Interviewer: The target is a phage protein from Dielma fastidiosa: MIYVTKRNDIAVFTAYEPDTPFFTIEKQPECPYQNDSEHKIIWHCDIDNQKVWYEVEYIEQPTQLDRMEETLIETNLEVQYLSALKELGI

The starting minibinder is: SAQVNIKLIPLDPDYPDGGEVIAPTMFQVERDGAEDEIEEHVRGFQKMLPNLDITRSDESDDPNIIIYLARDKDSGKVVARLRAVINS

Predicted starting complex, target first:
Amino acid sequence: MIYVTKRNDIAVFTAYEPDTPFFTIEKQPECPYQNDSEHKIIWHCDIDNQKVWYEVEYIEQPTQLDRMEETLIETNLEVQYLSALKELGI
Amino acid sequence: SAQVNIKLIPLDPDYPDGGEVIAPTMFQVERDGAEDEIEEHVRGFQKMLPNLDITRSDESDDPNIIIYLARDKDSGKVVARLRAVINS
């Protein structure tokens, strides 16, 4: 048995009876996502209607291609800078 | 924000008496306040389990893993751990 309460509009799941308004569920709701470098899961509840749901916030991660692209941009900018210096005789 | 999971891990085969499984606790908090909120939840566990003395252990060197030892007040034996894992 799990107690479900709310704090700052975010669901809190406890094994013990909270001091705040709550309802109970038998097991935590299933979520196909895990908190990781790509996903942040935010749990919500509605005490009056005894509902629990989640939102998934997607976290953009640089891919290997993104890292390569960023490196190429930085290198190209450096080459342009060095080329400009060479044209000026510095 | 961080997600915190607190799990009670039995160490003594006779604990909990009757073999009942205690559900994990899960909440979300800003990382900077996670330890204070974990302590609040540990007090909730302490209230639910009045025959245990729950104290923080120094056995974890990972700042995102906090261990508490649950000691039976009658026997003095450590019967369980509370393991809090902070996942940012």

Designer: All structures and binding changes here are a computer model's predictions, not observations.

Interviewer: The first round swaps binder serine 1 to methionine and leucine 11 to valine. Both are in loops; Ser1 grazes target Lys40, and Leu11 has no lasting contact. Does binding survive intact?

Designer: Yes, and it's predicted to improve, so this becomes the parent sequence. Met1 rests against target Ile10, while Val11 makes no steady contact. Binder Lys47 gains a salt bridge to target Asp19, and binder Ala23 leaves target Ile2. The new hydrophobic contact may help, but neither swap is isolated.

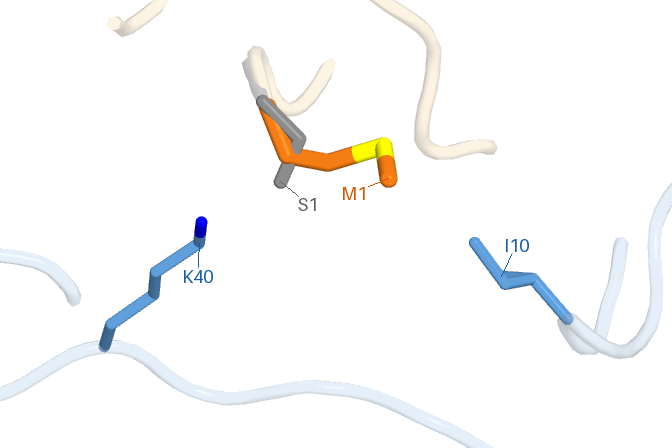
Serine 1 to methionine near target Ile10 and Lys40, with the old side chain gray, the new one orange and target residues blue. In every panel, a dashed line is a polar contact in that particular model; only those that persist from model to model count as bonds in the text.

Interviewer: Binder His41, in the first helix, lies against target Tyr16 and hydrogen-bonds to it. Would you expect histidine 41 to tyrosine to destabilise the complex?

Designer: Yes, likely severely, and no reliable pose emerges. Tyrosine is still aromatic, but it probably can't reproduce the hydrogen-bond geometry of histidine's smaller ring.

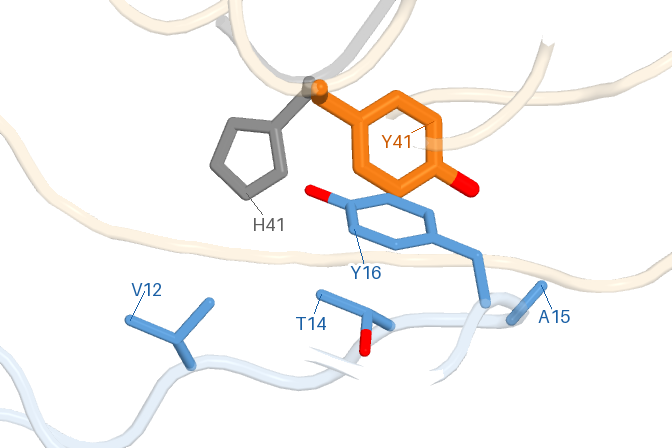
Histidine 41 to tyrosine, overlaid on the parent pose near target Val12, Thr14, Ala15 and Tyr16.

Interviewer: In that helix, Glu37 leans on target Arg7 and forms a salt bridge with it. How does glutamate 37 to aspartate change affinity?

Designer: It probably leaves it about unchanged, and the parent stays. The shorter Asp37 only brushes Arg7, so this salt bridge seems dispensable, perhaps because binder Glu40 also pairs with that arginine.

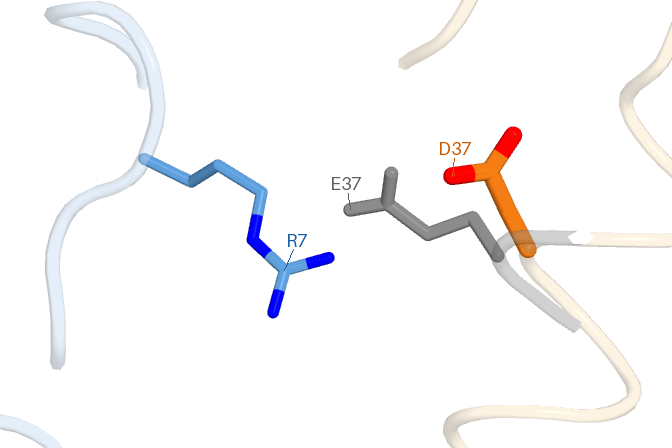
Glutamate 37 to aspartate beside target Arg7.

Interviewer: Does glutamate 37 to phenylalanine, at that same Arg7 contact, favour or disfavour binding?

Designer: It strongly disfavours predicted binding, leaving the pose uncertain. Since aspartate is tolerated, the trouble is probably the bulky ring or the missing negative charge.

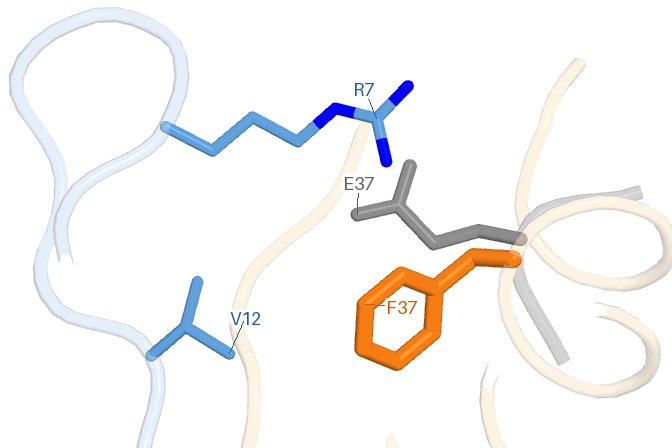
Glutamate 37 to phenylalanine, overlaid on the parent pose near target Arg7 and Val12.

Interviewer: Further along the helix, Phe45 sits against target Ala15 and Tyr16. Would phenylalanine 45 to leucine hurt how the binder sticks?

Designer: Yes, it's predicted to hurt badly, with no dependable placement. Leucine is hydrophobic too, so this patch may need a broad, flat ring.

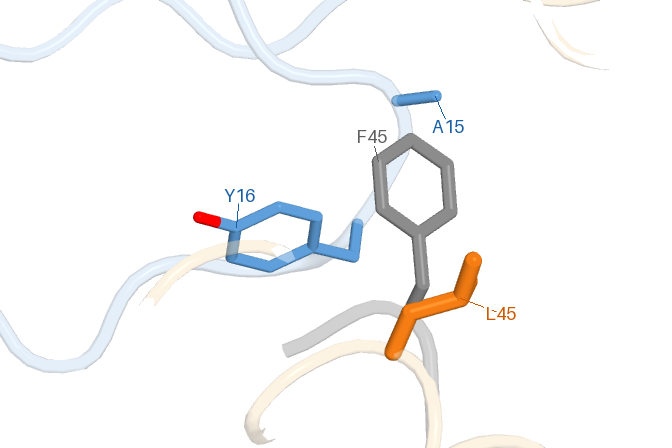
Phenylalanine 45 to leucine, overlaid on the parent pose near target Ala15 and Tyr16.

Interviewer: Take glutamate 37 to tryptophan with glycine 44 to methionine. Glu37 pairs with target Arg7, and Gly44, also helical, skims target Tyr16. Is this a stronger binder than the parent sequence?

Designer: No, it's predicted to be much weaker, and its position is unresolved. Tryptophan echoes the phenylalanine result, but methionine could also crowd Tyr16 where glycine leaves room.

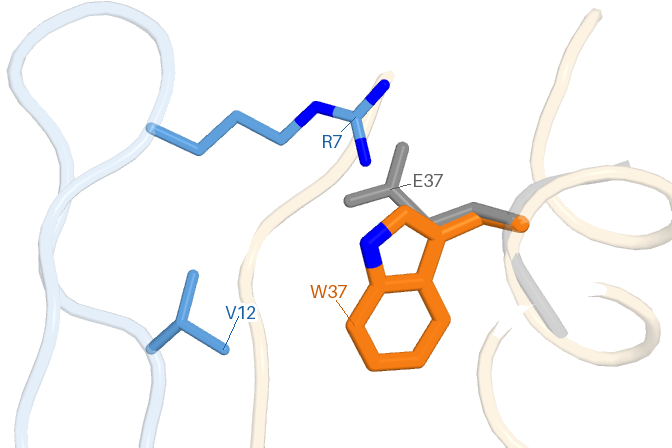
Glutamate 37 to tryptophan, overlaid on the parent pose near target Arg7 and Val12.

Interviewer: On the binder's second strand, Gln28 hydrogen-bonds to the backbone of target Ile41 and Trp43. Does binding survive glutamine 28 to aspartate intact?

Designer: No, predicted binding weakens sharply, without a trustworthy pose. Glutamine's amide can both donate and accept hydrogen bonds. Aspartate is shorter and normally only accepts, so it probably can't satisfy that backbone.

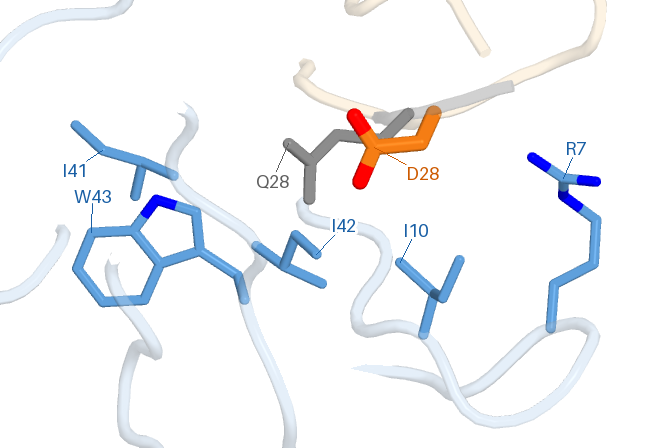
Glutamine 28 to aspartate among target Arg7, Ile10, Ile41, Ile42 and Trp43.

Interviewer: In the helix, Glu40 forms a salt bridge with target Arg7, and Met48 contacts target Tyr16. Would you expect glutamate 40 to aspartate plus methionine 48 to arginine to destabilise the complex?

Designer: Yes, it's likely destabilised, though more moderately. Asp40 only grazes Arg7 and Tyr16. Arg48 lies against Ala15 and Tyr16 and hydrogen-bonds to Ala15's backbone, and binder Ala23 regains target Ile2. The lost salt bridge may outweigh those gains, though arginine could carry its own cost.

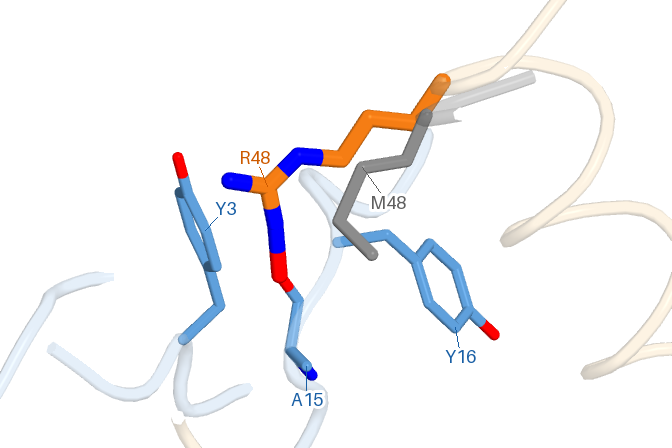
Methionine 48 to arginine near target Tyr3, Ala15 and Tyr16.

Interviewer: Both helix glutamates pair with target Arg7. How does glutamate 37 to aspartate with glutamate 40 to arginine change affinity?

Designer: It probably lowers it greatly, and the model can't settle on a pose. Asp37 is tolerated alone, which points to Arg40 repelling Arg7, although the combination may matter.

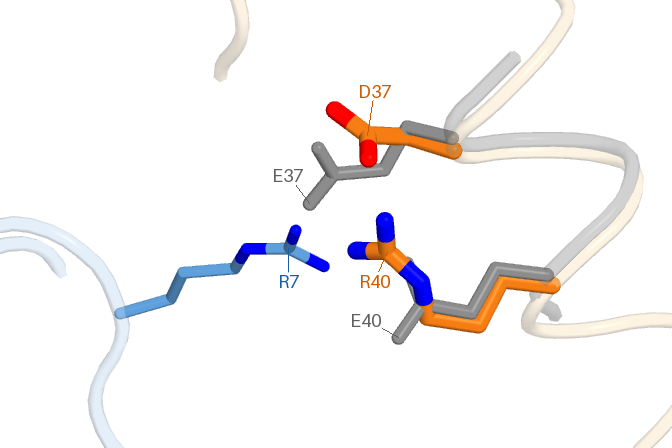
Glutamate 37 to aspartate and glutamate 40 to arginine, overlaid on the parent pose beside target Arg7.

Interviewer: Met1 touches target Ile10. Thr25, on the second strand, contacts target Thr14 and hydrogen-bonds to Ala15's backbone. Comment on whether methionine 1 to arginine with threonine 25 to isoleucine favours binding.

Designer: The pair heavily disfavours it in the prediction, and no clear pose remains. Arginine brings charge to a hydrophobic contact, and isoleucine lacks threonine's hydroxyl. Either could be responsible.

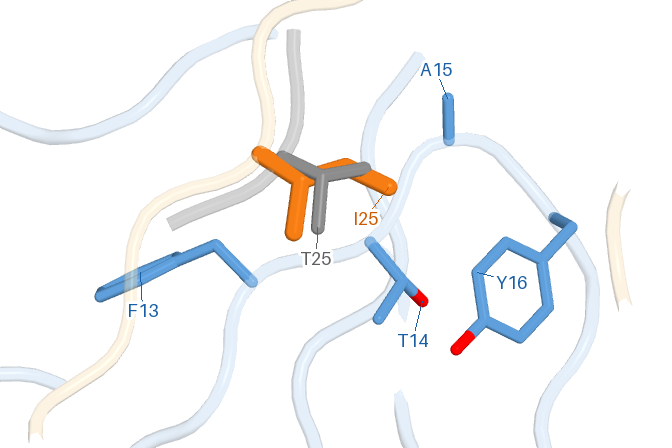
Threonine 25 to isoleucine, overlaid on the parent pose near target Phe13, Thr14, Ala15 and Tyr16.

Interviewer: Return to Phe45, against target Ala15 and Tyr16. Would phenylalanine 45 to tyrosine hurt binding?

Designer: No, it should help, actually, and this becomes the parent sequence. Tyr45 keeps both contacts, and binder Ala23 meets target Ile2 again. Retaining the ring fits the leucine result, but the contacts don't explain what the hydroxyl adds.

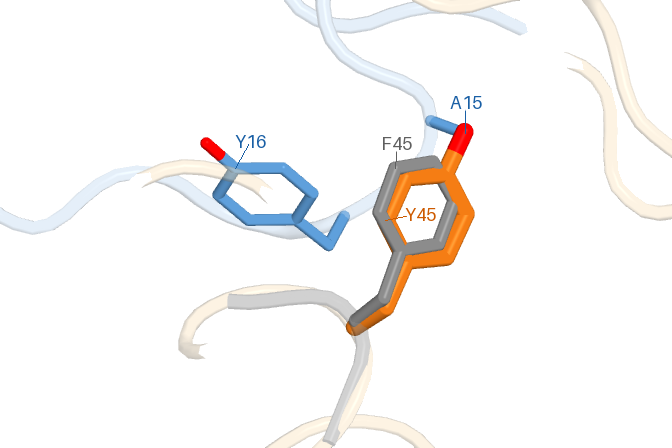
Phenylalanine 45 to tyrosine beside target Ala15 and Tyr16.

Interviewer: Next come threonine 25 to valine and methionine 26 to histidine. Thr25 engages target Thr14 and Ala15; Met26 pairs backbone to backbone with target Phe13 and nestles against Phe13 and Trp43. Is this variant stronger than the parent?

Designer: No, far weaker by prediction, with no convincing pose. Valine removes a hydroxyl, while histidine puts a polar ring where flexible methionine fits between aromatics. Both may contribute.

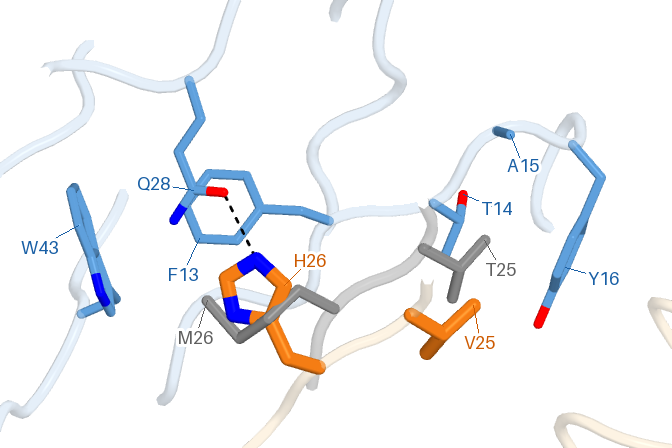
Threonine 25 to valine and methionine 26 to histidine near target Phe13, Thr14, Ala15, Tyr16 and Trp43.

Interviewer: Does binding survive threonine 25 to tyrosine with serine 88 to tyrosine? Thr25 holds target Thr14 and Ala15, while Ser88, at the binder's tail, has no steady partner.

Designer: No, it's predicted to weaken drastically, and the pose is undetermined. I suspect Tyr25, whose hydroxyl sits too far out to replace threonine's, but that swap isn't isolated.

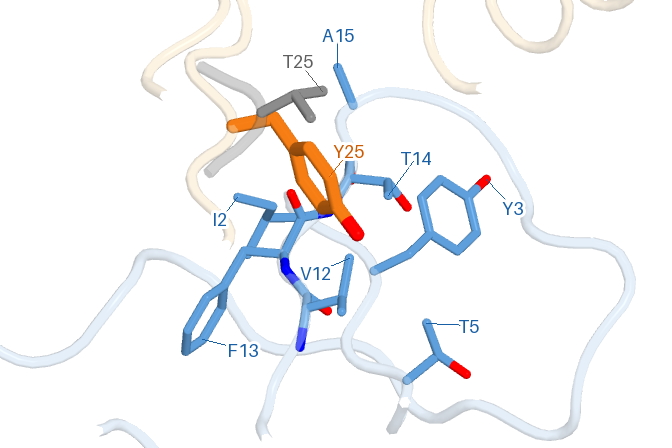
Threonine 25 to tyrosine, overlaid on the parent pose near target Ile2, Phe13, Thr14 and Ala15.

Interviewer: Met26 contacts target Phe13 and Trp43, and His41 bonds to target Tyr16. Would you expect methionine 26 to serine with histidine 41 to tyrosine to destabilise the complex?

Designer: Yes, likely by a lot, again without a reliable pose. Serine would cover little of those aromatics, but Tyr41 already fares poorly alone, so serine's share is unknown.

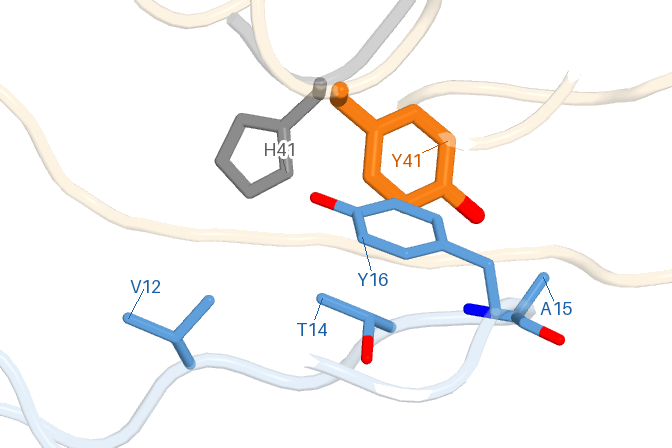
Histidine 41 to tyrosine, overlaid on the parent pose near target Val12, Thr14, Ala15 and Tyr16.

Interviewer: How does methionine 1 to leucine, at the contact with target Ile10, change affinity?

Designer: Probably hardly at all, so the parent keeps Met1. Leu1 also rests on Ile10, suggesting that either hydrophobic side chain serves.

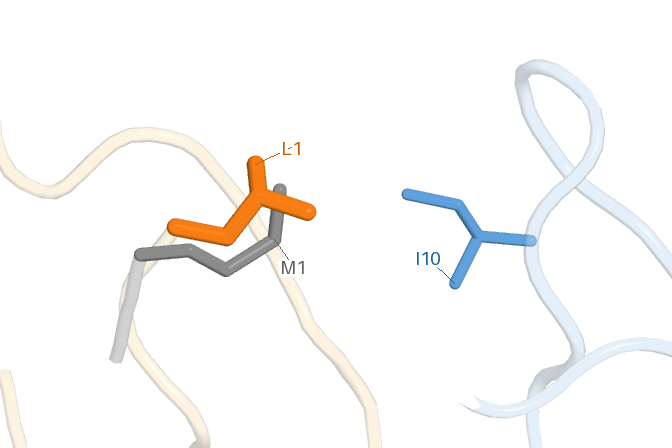
Methionine 1 to leucine beside target Ile10.

Interviewer: Ala23, in a loop, touches target Ile2, and His41 bonds to target Tyr16. Does alanine 23 to tyrosine with histidine 41 to tyrosine favour or disfavour binding?

Designer: It markedly disfavours modelled binding. Tyr23 just brushes target Met1, and Tyr41 contacts Val12 and Tyr16 without the hydrogen bond. Binder Gln28 picks up target Ile10, but Thr25's bond to target Ala15 and Lys47's bridge to target Asp19 disappear. So tyrosine can be accommodated at 41, apparently at the expense of polar contacts, though Tyr23 may contribute.

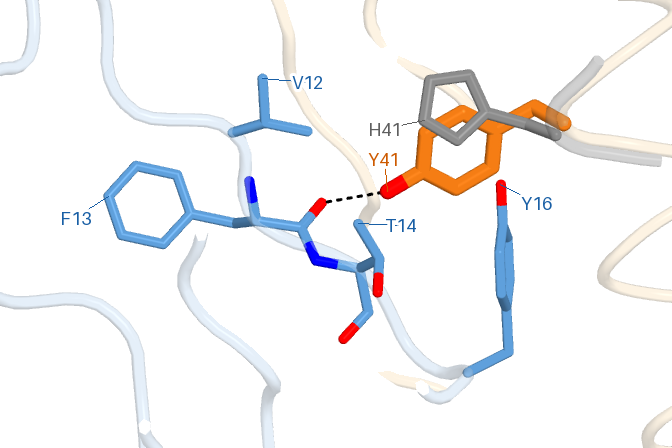
Histidine 41 to tyrosine near target Val12, Phe13, Thr14 and Tyr16.

Interviewer: Would serine 88 to glutamate, at the tail with no steady target contact, hurt binding?

Designer: No, likely no real effect, and the parent stays. Glu88 has no partner either. Elsewhere, binder Pro24 gains a backbone hydrogen bond with target Ala15, and Ala23 loses target Ile2.

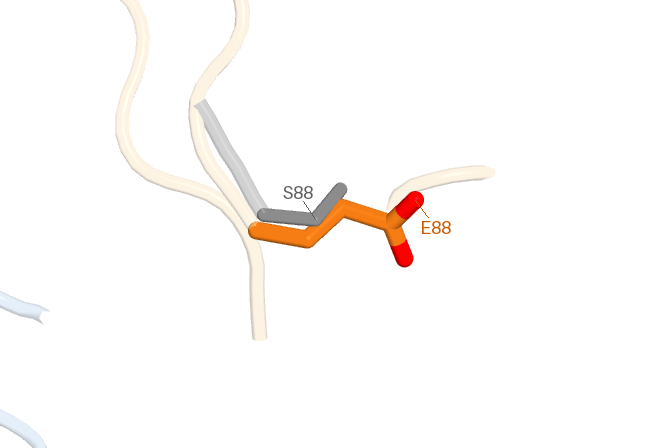
Serine 88 to glutamate, with no target residue close enough to draw.

Interviewer: On the second strand, Thr25 engages target Thr14 and Ala15, and Phe27 covers target Val12. Is threonine 25 to valine with phenylalanine 27 to serine stronger than the parent?

Designer: No, it's computed to be much weaker. Val25 touches Thr14 and Tyr16 but lacks the Ala15 bond, and Ser27 still meets Val12 with a far smaller side chain. Binder Gln28 gains target Ile10, while Ala23, Glu37 and Tyr45 lose their packing against target Ile2, Arg7 and Tyr16, respectively. The swaps seem to loosen the wider interface.

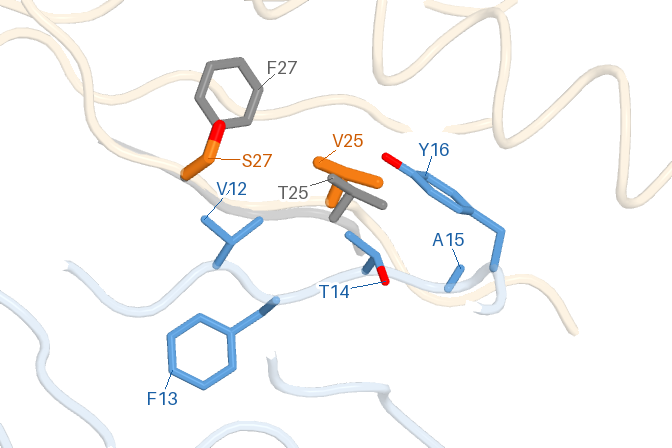
Threonine 25 to valine and phenylalanine 27 to serine near target Val12, Phe13, Thr14, Ala15 and Tyr16.

Interviewer: Phe27 covers target Val12, and His41 bonds to target Tyr16. Does binding survive phenylalanine 27 to arginine with histidine 41 to glutamate?

Designer: No, predicted binding falls steeply, and no credible pose appears. Each swap replaces a ring with a charged chain, probably a poor match for this largely nonpolar surface.

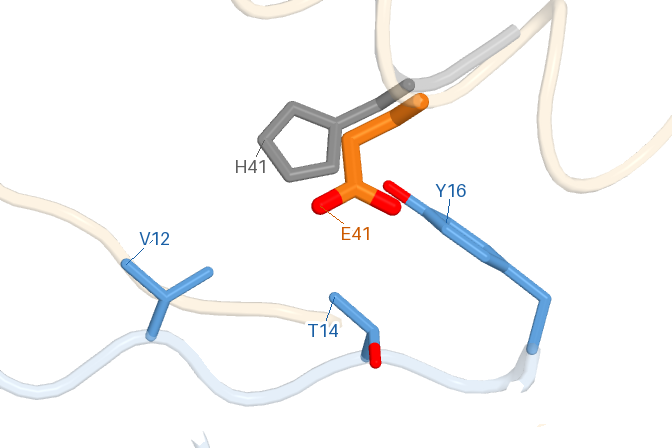
Histidine 41 to glutamate, overlaid on the parent pose near target Val12, Thr14 and Tyr16.

Interviewer: Which design comes out best overall?

Designer: The one carrying serine 1 to methionine, leucine 11 to valine and phenylalanine 45 to tyrosine. It's predicted to bind far better than the start, with a confidently modelled interface: MAQVNIKLIPVDPDYPDGGEVIAPTMFQVERDGAEDEIEEHVRGYQKMLPNLDITRSDESDDPNIIIYLARDKDSGKVVARLRAVINS

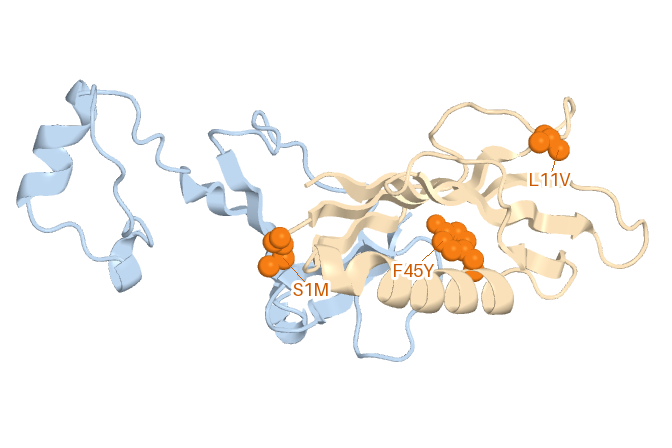
The final complex, with the target pale blue, the binder pale orange and side chains that differ from the start as orange spheres.

Interviewer: What does this target want from a binder?

Designer: The predictions favour a strand running along target residues 12 to 15. It carries Thr25 for the Ala15 backbone bond, hydrophobic Met26 against Phe13 and Trp43, and Phe27 over Val12, though those binder positions change only in paired swaps. Gln28's amide then reaches the backbone of target Ile41 and Trp43.

On the helix, they favour His41, Met48 and an aromatic at 45, preferably tyrosine, around target Tyr16. Target Arg7 suits acidic neighbours: glutamate at 40, and glutamate or aspartate at 37. Methionine or leucine at binder position 1 covers target Ile10, while binder Gln3 and Lys47 supply polar contacts with target Asn35 and Asp19.

They argue against aromatics at 37, tyrosine at 41, leucine at 45 and aspartate at 28. Less certainly, avoid positive charge facing Arg7 and swaps that give up threonine at 25 or the hydrophobic side chains at 26 and 27.